# Nanobody substitutions against a Bacteroidota tetratricopeptide repeat domain protein

Target, a tetratricopeptide repeat domain protein from Bacteroidota (possibly one domain of it): MRELQQRVEAFPEDPFWPHALGLELMSQERWEEAEAAFREALRRDPRHHPTHYQLGILYEKLGREAEAIAILREGMHLAEDARDLALLRDFRSKLVLYLGLDES

Starting nanobody, numbered sequentially along the chain: QVQLVESGGGLVQPRGSLRLSCAASGFTESIIGMSWYRQAPGKEREMVSTILFIDGLTNYSDSVKGRFTISRDNAKNTVYLHMNSLKPEDTAVYYCNAYSKGSDPWGQGTQVTVSS

Computed backbone of the complex, before any changes:
């Protein structure tokens, strides 16, 4: 954890390291800290769509459905613009699952 | 207790290619990601490339983008650095480094020399 924090500080314009920190915090179920780290990644690069995907997963785990749908839809458009076909498929799969969960 | 062993270094001609390997052993399930660093004589150690294990995201320094590719064997805790279009300025000792829970181990390094 300290080693990831040092890299976040050493590369202050790169979204990669706050994204990595968010993943580690999420694996420890430190949800609020994970969200803050992912938000820092998006502050550094608002178009960093891998972070949009992870925030969508985080909001899903927290039951924050509206926020999950919003960030996933935004990330899907960014993945499409970047021609990231693999992650675009993942975004679409998540959104389809969410729409199905609304049919009760 | 993660141990890292680099291999694949050597002498290569300019514009040549080389593949470095970093094999992890021990408590490898604790590994979050792995990086390649390099240190040229008289210079500071610098990050070259990183791969995260959870989502497969990769990063490259500007000096190697488009020439180097980091990859991971899906069945093993081994990471590769595929180096193409090598230049004399790529001459360095290359180290692998793991980001694990509770530790941040380094390998012993492997020398890459690109002749001029």
């Amino acid at each position: 954890m300290r080693e990831l924090q040092q890299r976040v500080e050493a590369f202050p314009e790169d979204p990669f390291w706050p994204h990595a920190l968010g993943l580690e915090l999420m694996s420890q179920e430190r949800w609020e800290e994970a969200e803050a780290a992912f938000r820092e990644a998006l502050r550094r690069d608002p178009r960093h769509h891998p972070t949009h995907y992870q925030l969508g997963i985080l909001y899903e785990k927290l039951g924050r459905e509206a926020e999950a749908i919003a960030i996933l839809r935004e990330g899907m458009h960014l993945a499409e613009d970047a021609r990231d076909l693999a992650l675009l498929r993942d975004f679409r799969s998540k959104l389809v699952l969410y729409l199905g969960l609304d049919e009760s | 207790q993660v141990q890292l062993v680099e291999s694949g270094g050597g002498l290569v001609q300019p514009r040549g290619s080389l593949r470095l390997s970093c094999a992890a052993s021990g408590f490898t399930e604790s590994i979050i990601g792995m990086s390649w660093y390099r240190q040229a004589p008289g210079k500071e150690r610098e990050m070259v490339s990183t791969i995260l294990f959870i989502d497969g995201l990769t990063n490259y320094s500007d000096s190697v983008k488009g020439r180097f590719t980091i990859s991971r064997d899906n069945a093993k805790n081994t990471v590769y650095l595929h180096m193409n279009s090598l230049k004399p300025e790529d001459t360095a000792v290359y180290y692998c480094n793991a980001y694990s829970k509770g530790s941040d181990p380094w390998g012993q390094g492997t020398q890459v020399t690109v002749s001029s």

Every structure and outcome here was computed, and none was confirmed by experiment.

## CDR2 and CDR3 around the target's Phe16 and Arg7

The first mutant combined p.Asn59Val in CDR2 with p.Tyr99Asp in CDR3 and ranked far lower than its parent, the starting nanobody. Asn59 had rested on the target's Phe16, while Tyr99 had hydrogen-bonded to the target's Arg7 and packed against Arg7 and Trp17. The mutant could not be placed reliably. Aspartate might pair with arginine but offers little surface to tryptophan, though either substitution could have been responsible.

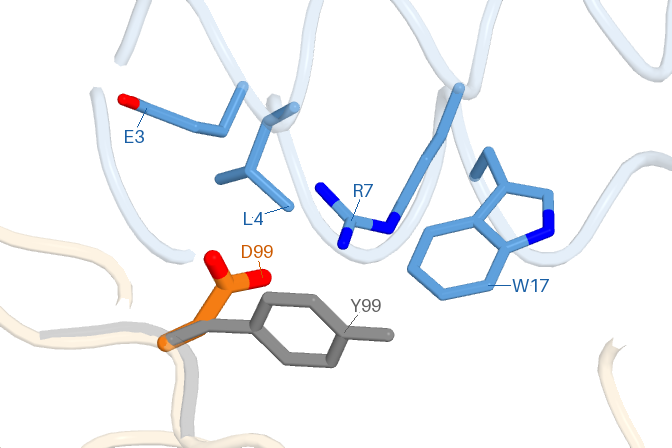
The p.Tyr99Asp substitution laid onto the parent's pose near the target's Glu3, Leu4, Arg7 and Trp17, with the old side chain gray, the new one orange and target residues blue. Throughout, dashed lines are the polar contacts of just the one model drawn; the discussion ignores those that don't recur across predictions.

On its own, p.Thr58Ile in CDR2 was predicted to diminish binding. Threonine and isoleucine both only grazed the target's Phe16, so the contacts did not explain the drop.

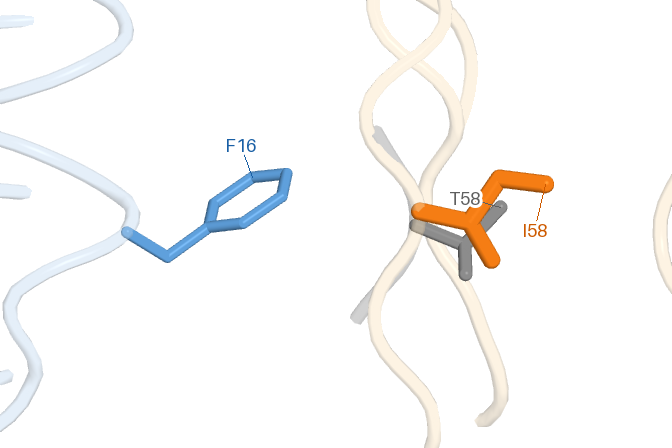
The p.Thr58Ile substitution beside the target's Phe16.

Pairing p.Asp55Glu in CDR2 with p.Tyr99Pro left the ranking about level. The longer Glu55 kept aspartate's hydrogen bond to the target's His19 and its packing on Leu23, and reached Gln54 for another hydrogen bond. Pro99 retained only packing on the target's Arg7. Binder Met47 gained contact with the target's Phe11, while binder Ile32 and Ile54 left the target's Glu24 and Leu23. Gains and losses may have cancelled, and the parent was kept.

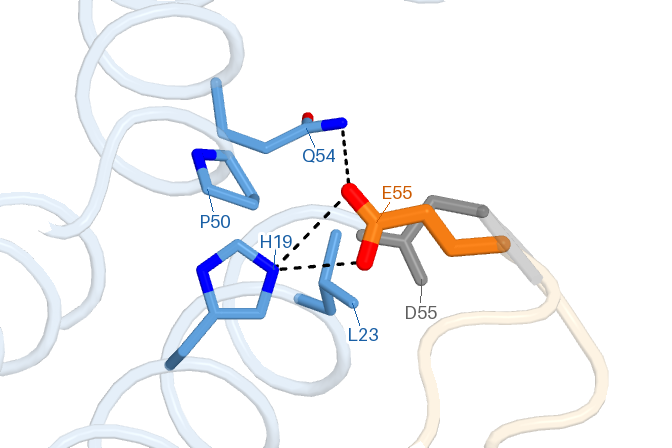
The p.Asp55Glu substitution with the target's His19, Leu23, Pro50 and Gln54.

The CDR2 pair p.Leu52Trp and p.Leu57Gln was predicted to diminish binding greatly. Leu52 had lain against the target's Phe16 and Ala20, and Leu57 against its Phe16, His19 and Pro50. No dependable pose emerged for the mutant. Tryptophan may have been too bulky for this largely nonpolar patch, or glutamine too polar.

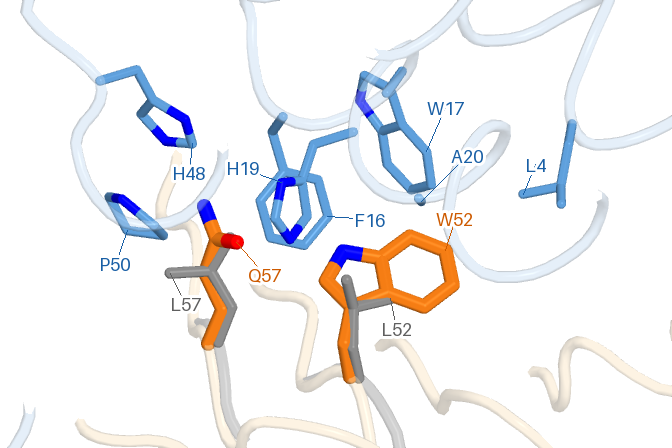
The p.Leu52Trp and p.Leu57Gln substitutions laid onto the parent's pose near the target's Phe16, His19, Ala20 and Pro50.

## CDR3 and its neighbours near the target's Trp17

A mutant with p.Tyr99Lys and p.Lys101Arg, both in CDR3, ranked far lower. Its placement was uncertain, so no new contacts could be read. Lys101 had only brushed the target's Glu24 and Ser27, and arginine preserved its charge. The likelier problem, though untested alone, was a positive lysine where tyrosine had met the target's positive Arg7.

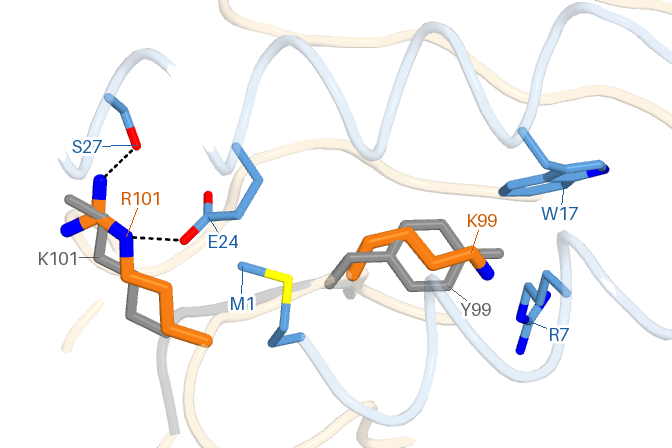
The p.Tyr99Lys and p.Lys101Arg substitutions with the target's Arg7, Trp17, Glu24 and Ser27.

The single substitution p.Tyr99Leu was predicted to boost binding, and this mutant became the parent. Leucine gave up tyrosine's hydrogen bond to the target's Arg7 but still packed on Arg7 and Trp17. That bond was therefore dispensable in the model. A smaller nonpolar side chain may have fitted better between the tryptophan ring and the hydrocarbon stem of arginine.

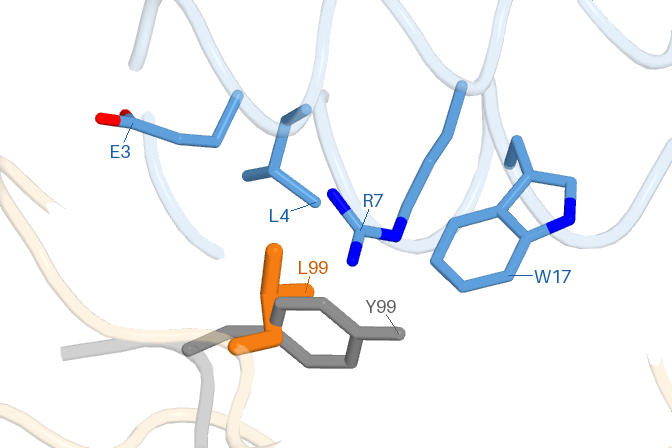
The p.Tyr99Leu substitution among the target's Glu3, Leu4, Arg7 and Trp17.

Adding p.Gly33Ala in CDR1 and p.Ile54Ala in CDR2 gave a mutant that ranked higher, and both were carried forward with Leu99. Gly33 had made no steady contact, whereas alanine's methyl group reached the target's Trp17. Ala54 packed on the target's Leu23 as the larger isoleucine had. Binder Ile32 lost its packing on the target's Leu4, and binder Asp104 no longer lay close to the like charge of the target's Glu3. Extra packing and less repulsion may both have helped, but neither alanine could be credited alone.

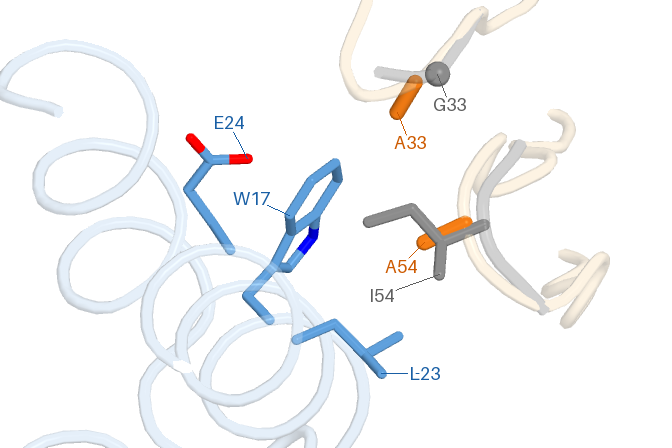
The p.Gly33Ala and p.Ile54Ala substitutions with the target's Trp17, Leu23 and Glu24.

## CDR2 by the target's His19 and CDR3 by its Glu3

Together, p.Asp55Tyr and p.Leu57Arg were predicted to diminish binding sharply. Tyr55 still touched the target's Leu23 but lacked the hydrogen bond to His19. Arg57 kept only the target's Pro50, giving up Phe16 and His19. Binder Ala33 and Leu99 also came away from the target's Trp17, suggesting that the disturbance spread beyond CDR2.

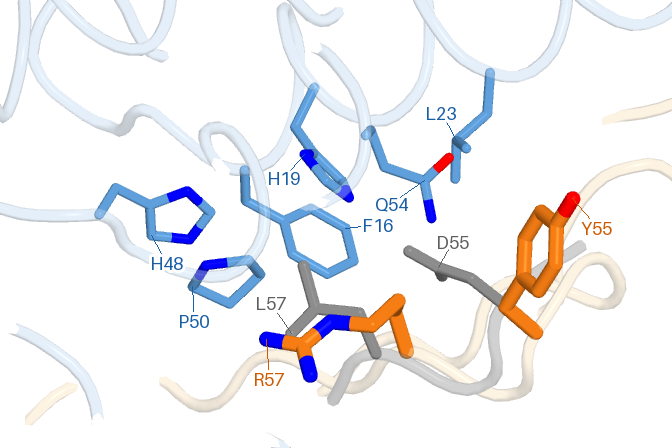
The p.Asp55Tyr and p.Leu57Arg substitutions near the target's Phe16, His19, Leu23 and Pro50.

With p.Thr58Gln and p.Leu99Ile, predicted binding hardly moved, and the parent stayed. Gln58, like threonine, only skimmed the target's Phe16. In the parent, Leu99 packed on the target's Glu3, Leu4, Arg7 and Trp17, and isoleucine held all but Glu3, consistent with its similar size and chemistry. Binder Ile32 regained the target's Leu4, while Ala33 lost the target's Trp17 and Lys101 lost a salt bridge to the target's Glu24.

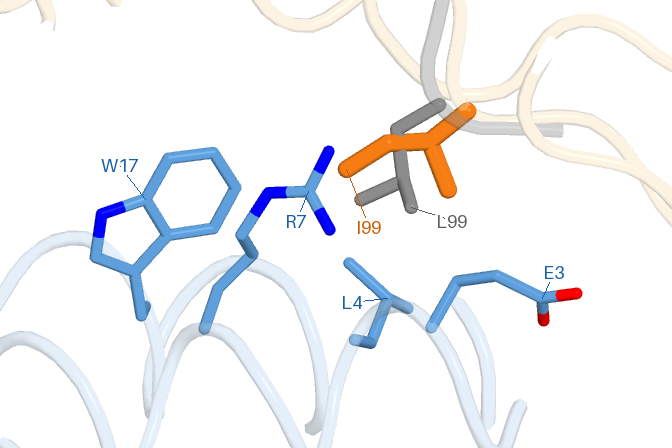
The p.Leu99Ile substitution among the target's Glu3, Leu4, Arg7 and Trp17.

The CDR3 mutant p.Ser100Gly ranked about the same as the parent and was not adopted. Both residues made only glancing contact with the target's Glu3. A new backbone hydrogen bond between binder Lys101 and the target's Met1 brought no evident benefit.

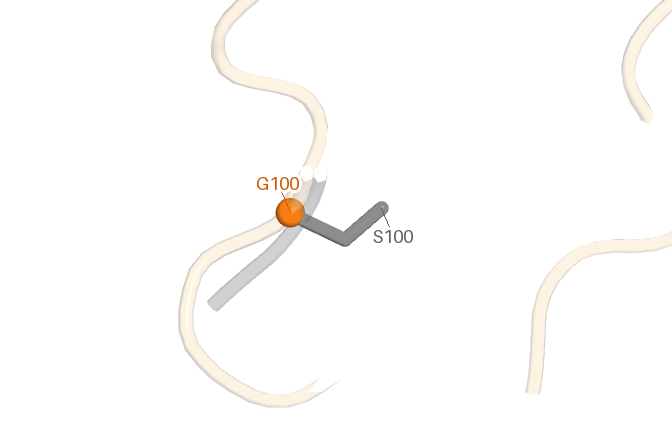
The p.Ser100Gly substitution, with no target residue close enough to be drawn.

Combining p.Asp55Ser with p.Leu99Phe put the mutant far lower in the ranking. The short Ser55 lost the hydrogen bond to the target's His19 and scarcely reached either His19 or Leu23. Phe99 touched the same target residues as leucine. The visible loss was thus at position 55, although a poorer fit of the aromatic ring could not be excluded.

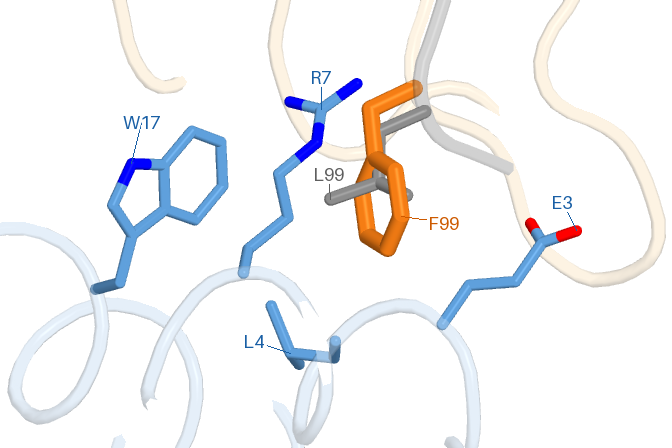
The p.Leu99Phe substitution among the target's Glu3, Leu4, Arg7 and Trp17.

## Across the target's Phe16 and Trp17

A large fall in predicted binding followed p.Thr50Ser in CDR2 with p.Asp104Arg in CDR3. Ser50 preserved threonine's contacts with the target's Phe16 and Trp17. Arg104 packed on the target's Glu3 but replaced a salt bridge to Arg7 with two positive charges side by side. Binder Ser35 gained a hydrogen bond to that target arginine, and Leu99 lost the target's Trp17. Charge reversal was a plausible cause, though it was not isolated.

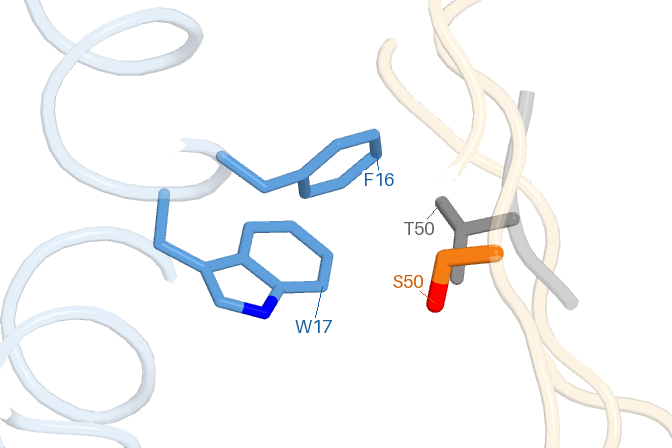
The p.Thr50Ser substitution against the target's Phe16 and Trp17.

The mutant carrying p.Leu52Phe and p.Leu57Trp ranked far lower and had no trustworthy pose. Both new side chains were hydrophobic, like the leucines that had packed on the target's Phe16. Hydrophobicity alone therefore seemed insufficient, and one or both rings may have been too large or wrongly shaped.

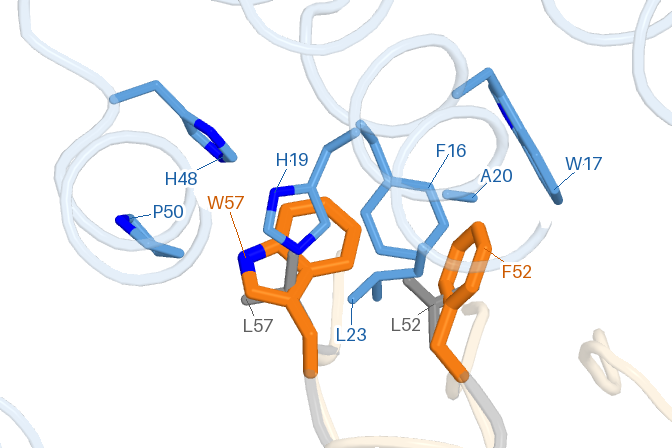
The p.Leu52Phe and p.Leu57Trp substitutions laid onto the parent's pose near the target's Phe16, His19, Ala20 and Pro50.

By itself, p.Thr50Tyr was predicted to diminish binding greatly. Tyrosine kept the packing on the target's Phe16 and Trp17 and added a hydrogen bond to Trp17, while binder Tyr37 gained the target's Phe11. These added contacts did not account for the result. The large ring may have strained a space suited to threonine.

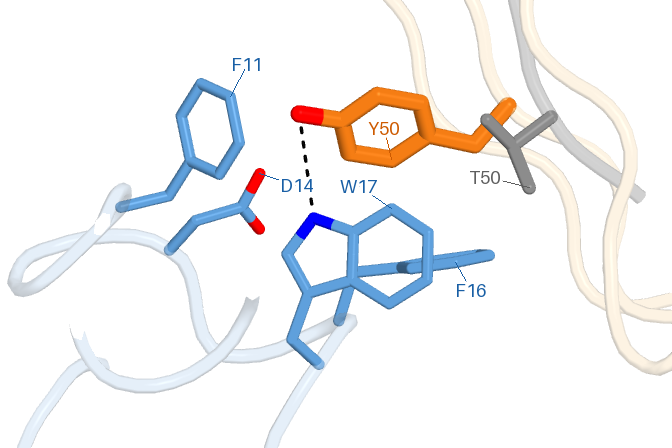
The p.Thr50Tyr substitution with the target's Phe11, Asp14, Phe16 and Trp17.

The substitution p.Thr58Phe left predicted binding essentially unchanged and was not kept. Even phenylalanine made no more than threonine's marginal contact with the target's Phe16. Since this ring was tolerated, bulk alone could not explain the earlier drop with isoleucine.

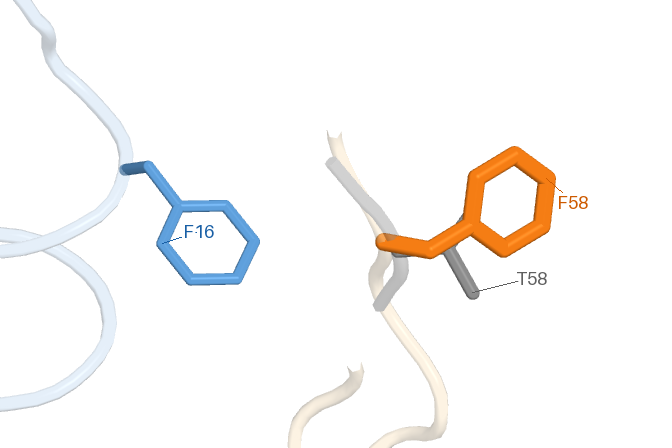
The p.Thr58Phe substitution beside the target's Phe16.

## CDR1 and CDR3 along the target's N-terminal helix

In CDR1, p.Ile32Leu ranked level with the parent, which was retained. Isoleucine had only brushed the target's Leu4 and Glu24, whereas leucine packed on Leu4. This contact had come and gone in other mutants and appeared to matter little.

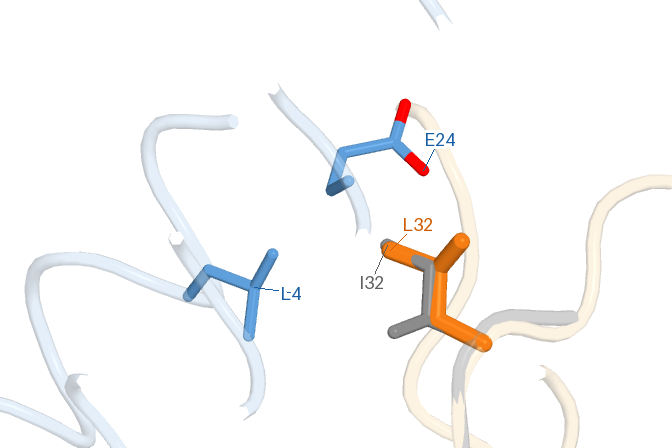
The p.Ile32Leu substitution with the target's Leu4 and Glu24.

The p.Asp104Pro mutant ranked lower. Proline could not form aspartate's salt bridge with the target's Arg7 and only grazed Glu3. Binder Tyr37 gained a hydrogen bond to the target's Arg7, but Leu99 lost that residue, and both Leu99 and Ala33 lost the target's Trp17. The missing charge, proline's backbone constraint, or both may have unsettled the neighbouring packing.

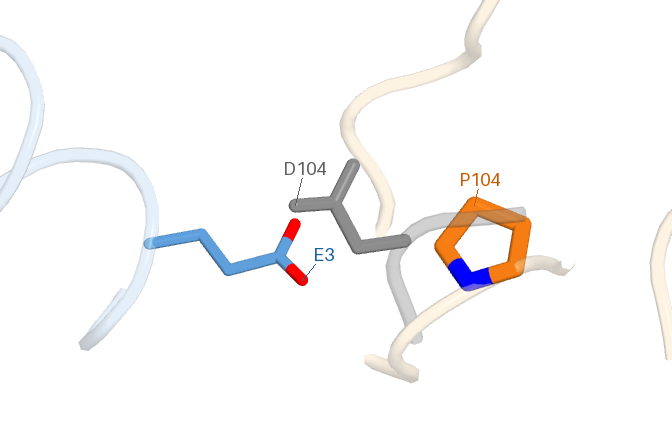
The p.Asp104Pro substitution near the target's Glu3, with the parent laid onto the mutant's pose.

## The interface as a whole

The best design carried p.Gly33Ala, p.Ile54Ala and p.Tyr99Leu. It ranked far higher than the starting nanobody, and its interface was predicted with confidence.

Final nanobody: QVQLVESGGGLVQPRGSLRLSCAASGFTESIIAMSWYRQAPGKEREMVSTILFADGLTNYSDSVKGRFTISRDNAKNTVYLHMNSLKPEDTAVYYCNALSKGSDPWGQGTQVTVSS

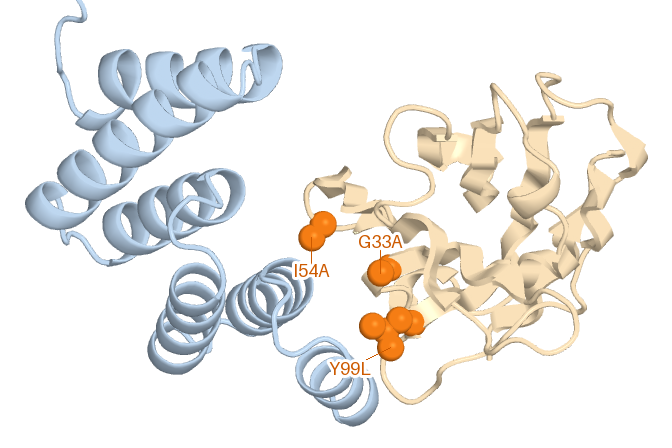
The final complex, with the target pale blue, the binder pale orange and the side chains that differ from the start as orange spheres.

The predictions favored compact, mostly nonpolar side chains over the target's Phe16 and Trp17, supplied by binder Thr50, Leu52, Leu57 and Leu99. Position 99 did best with leucine or the similar isoleucine. Alanines at binder positions 33 and 54, favored as a pair, met the target's Trp17 and Leu23, and framework Met47 met its Phe11.

Around this packing, the predictions favored an acidic residue at binder position 55 to hydrogen-bond with the target's His19, and aspartate at 104 to pair with the target's Arg7. Binder Asn97 also bonded to that arginine, Asn59 to the target's Asp14 and Lys101 to its Glu24, though none of these was tested alone. Changes at binder positions 32, 58 and 100 offered no gain.

The predictions disfavored tyrosine at binder position 50, proline at 104 and isoleucine at 58. On the weaker evidence of paired substitutions, they also argued against aromatic rings at 52, replacing Leu57 with a bulky or polar residue, either charge at 99, a positive charge at 104, and losing the hydrogen bond to the target's His19.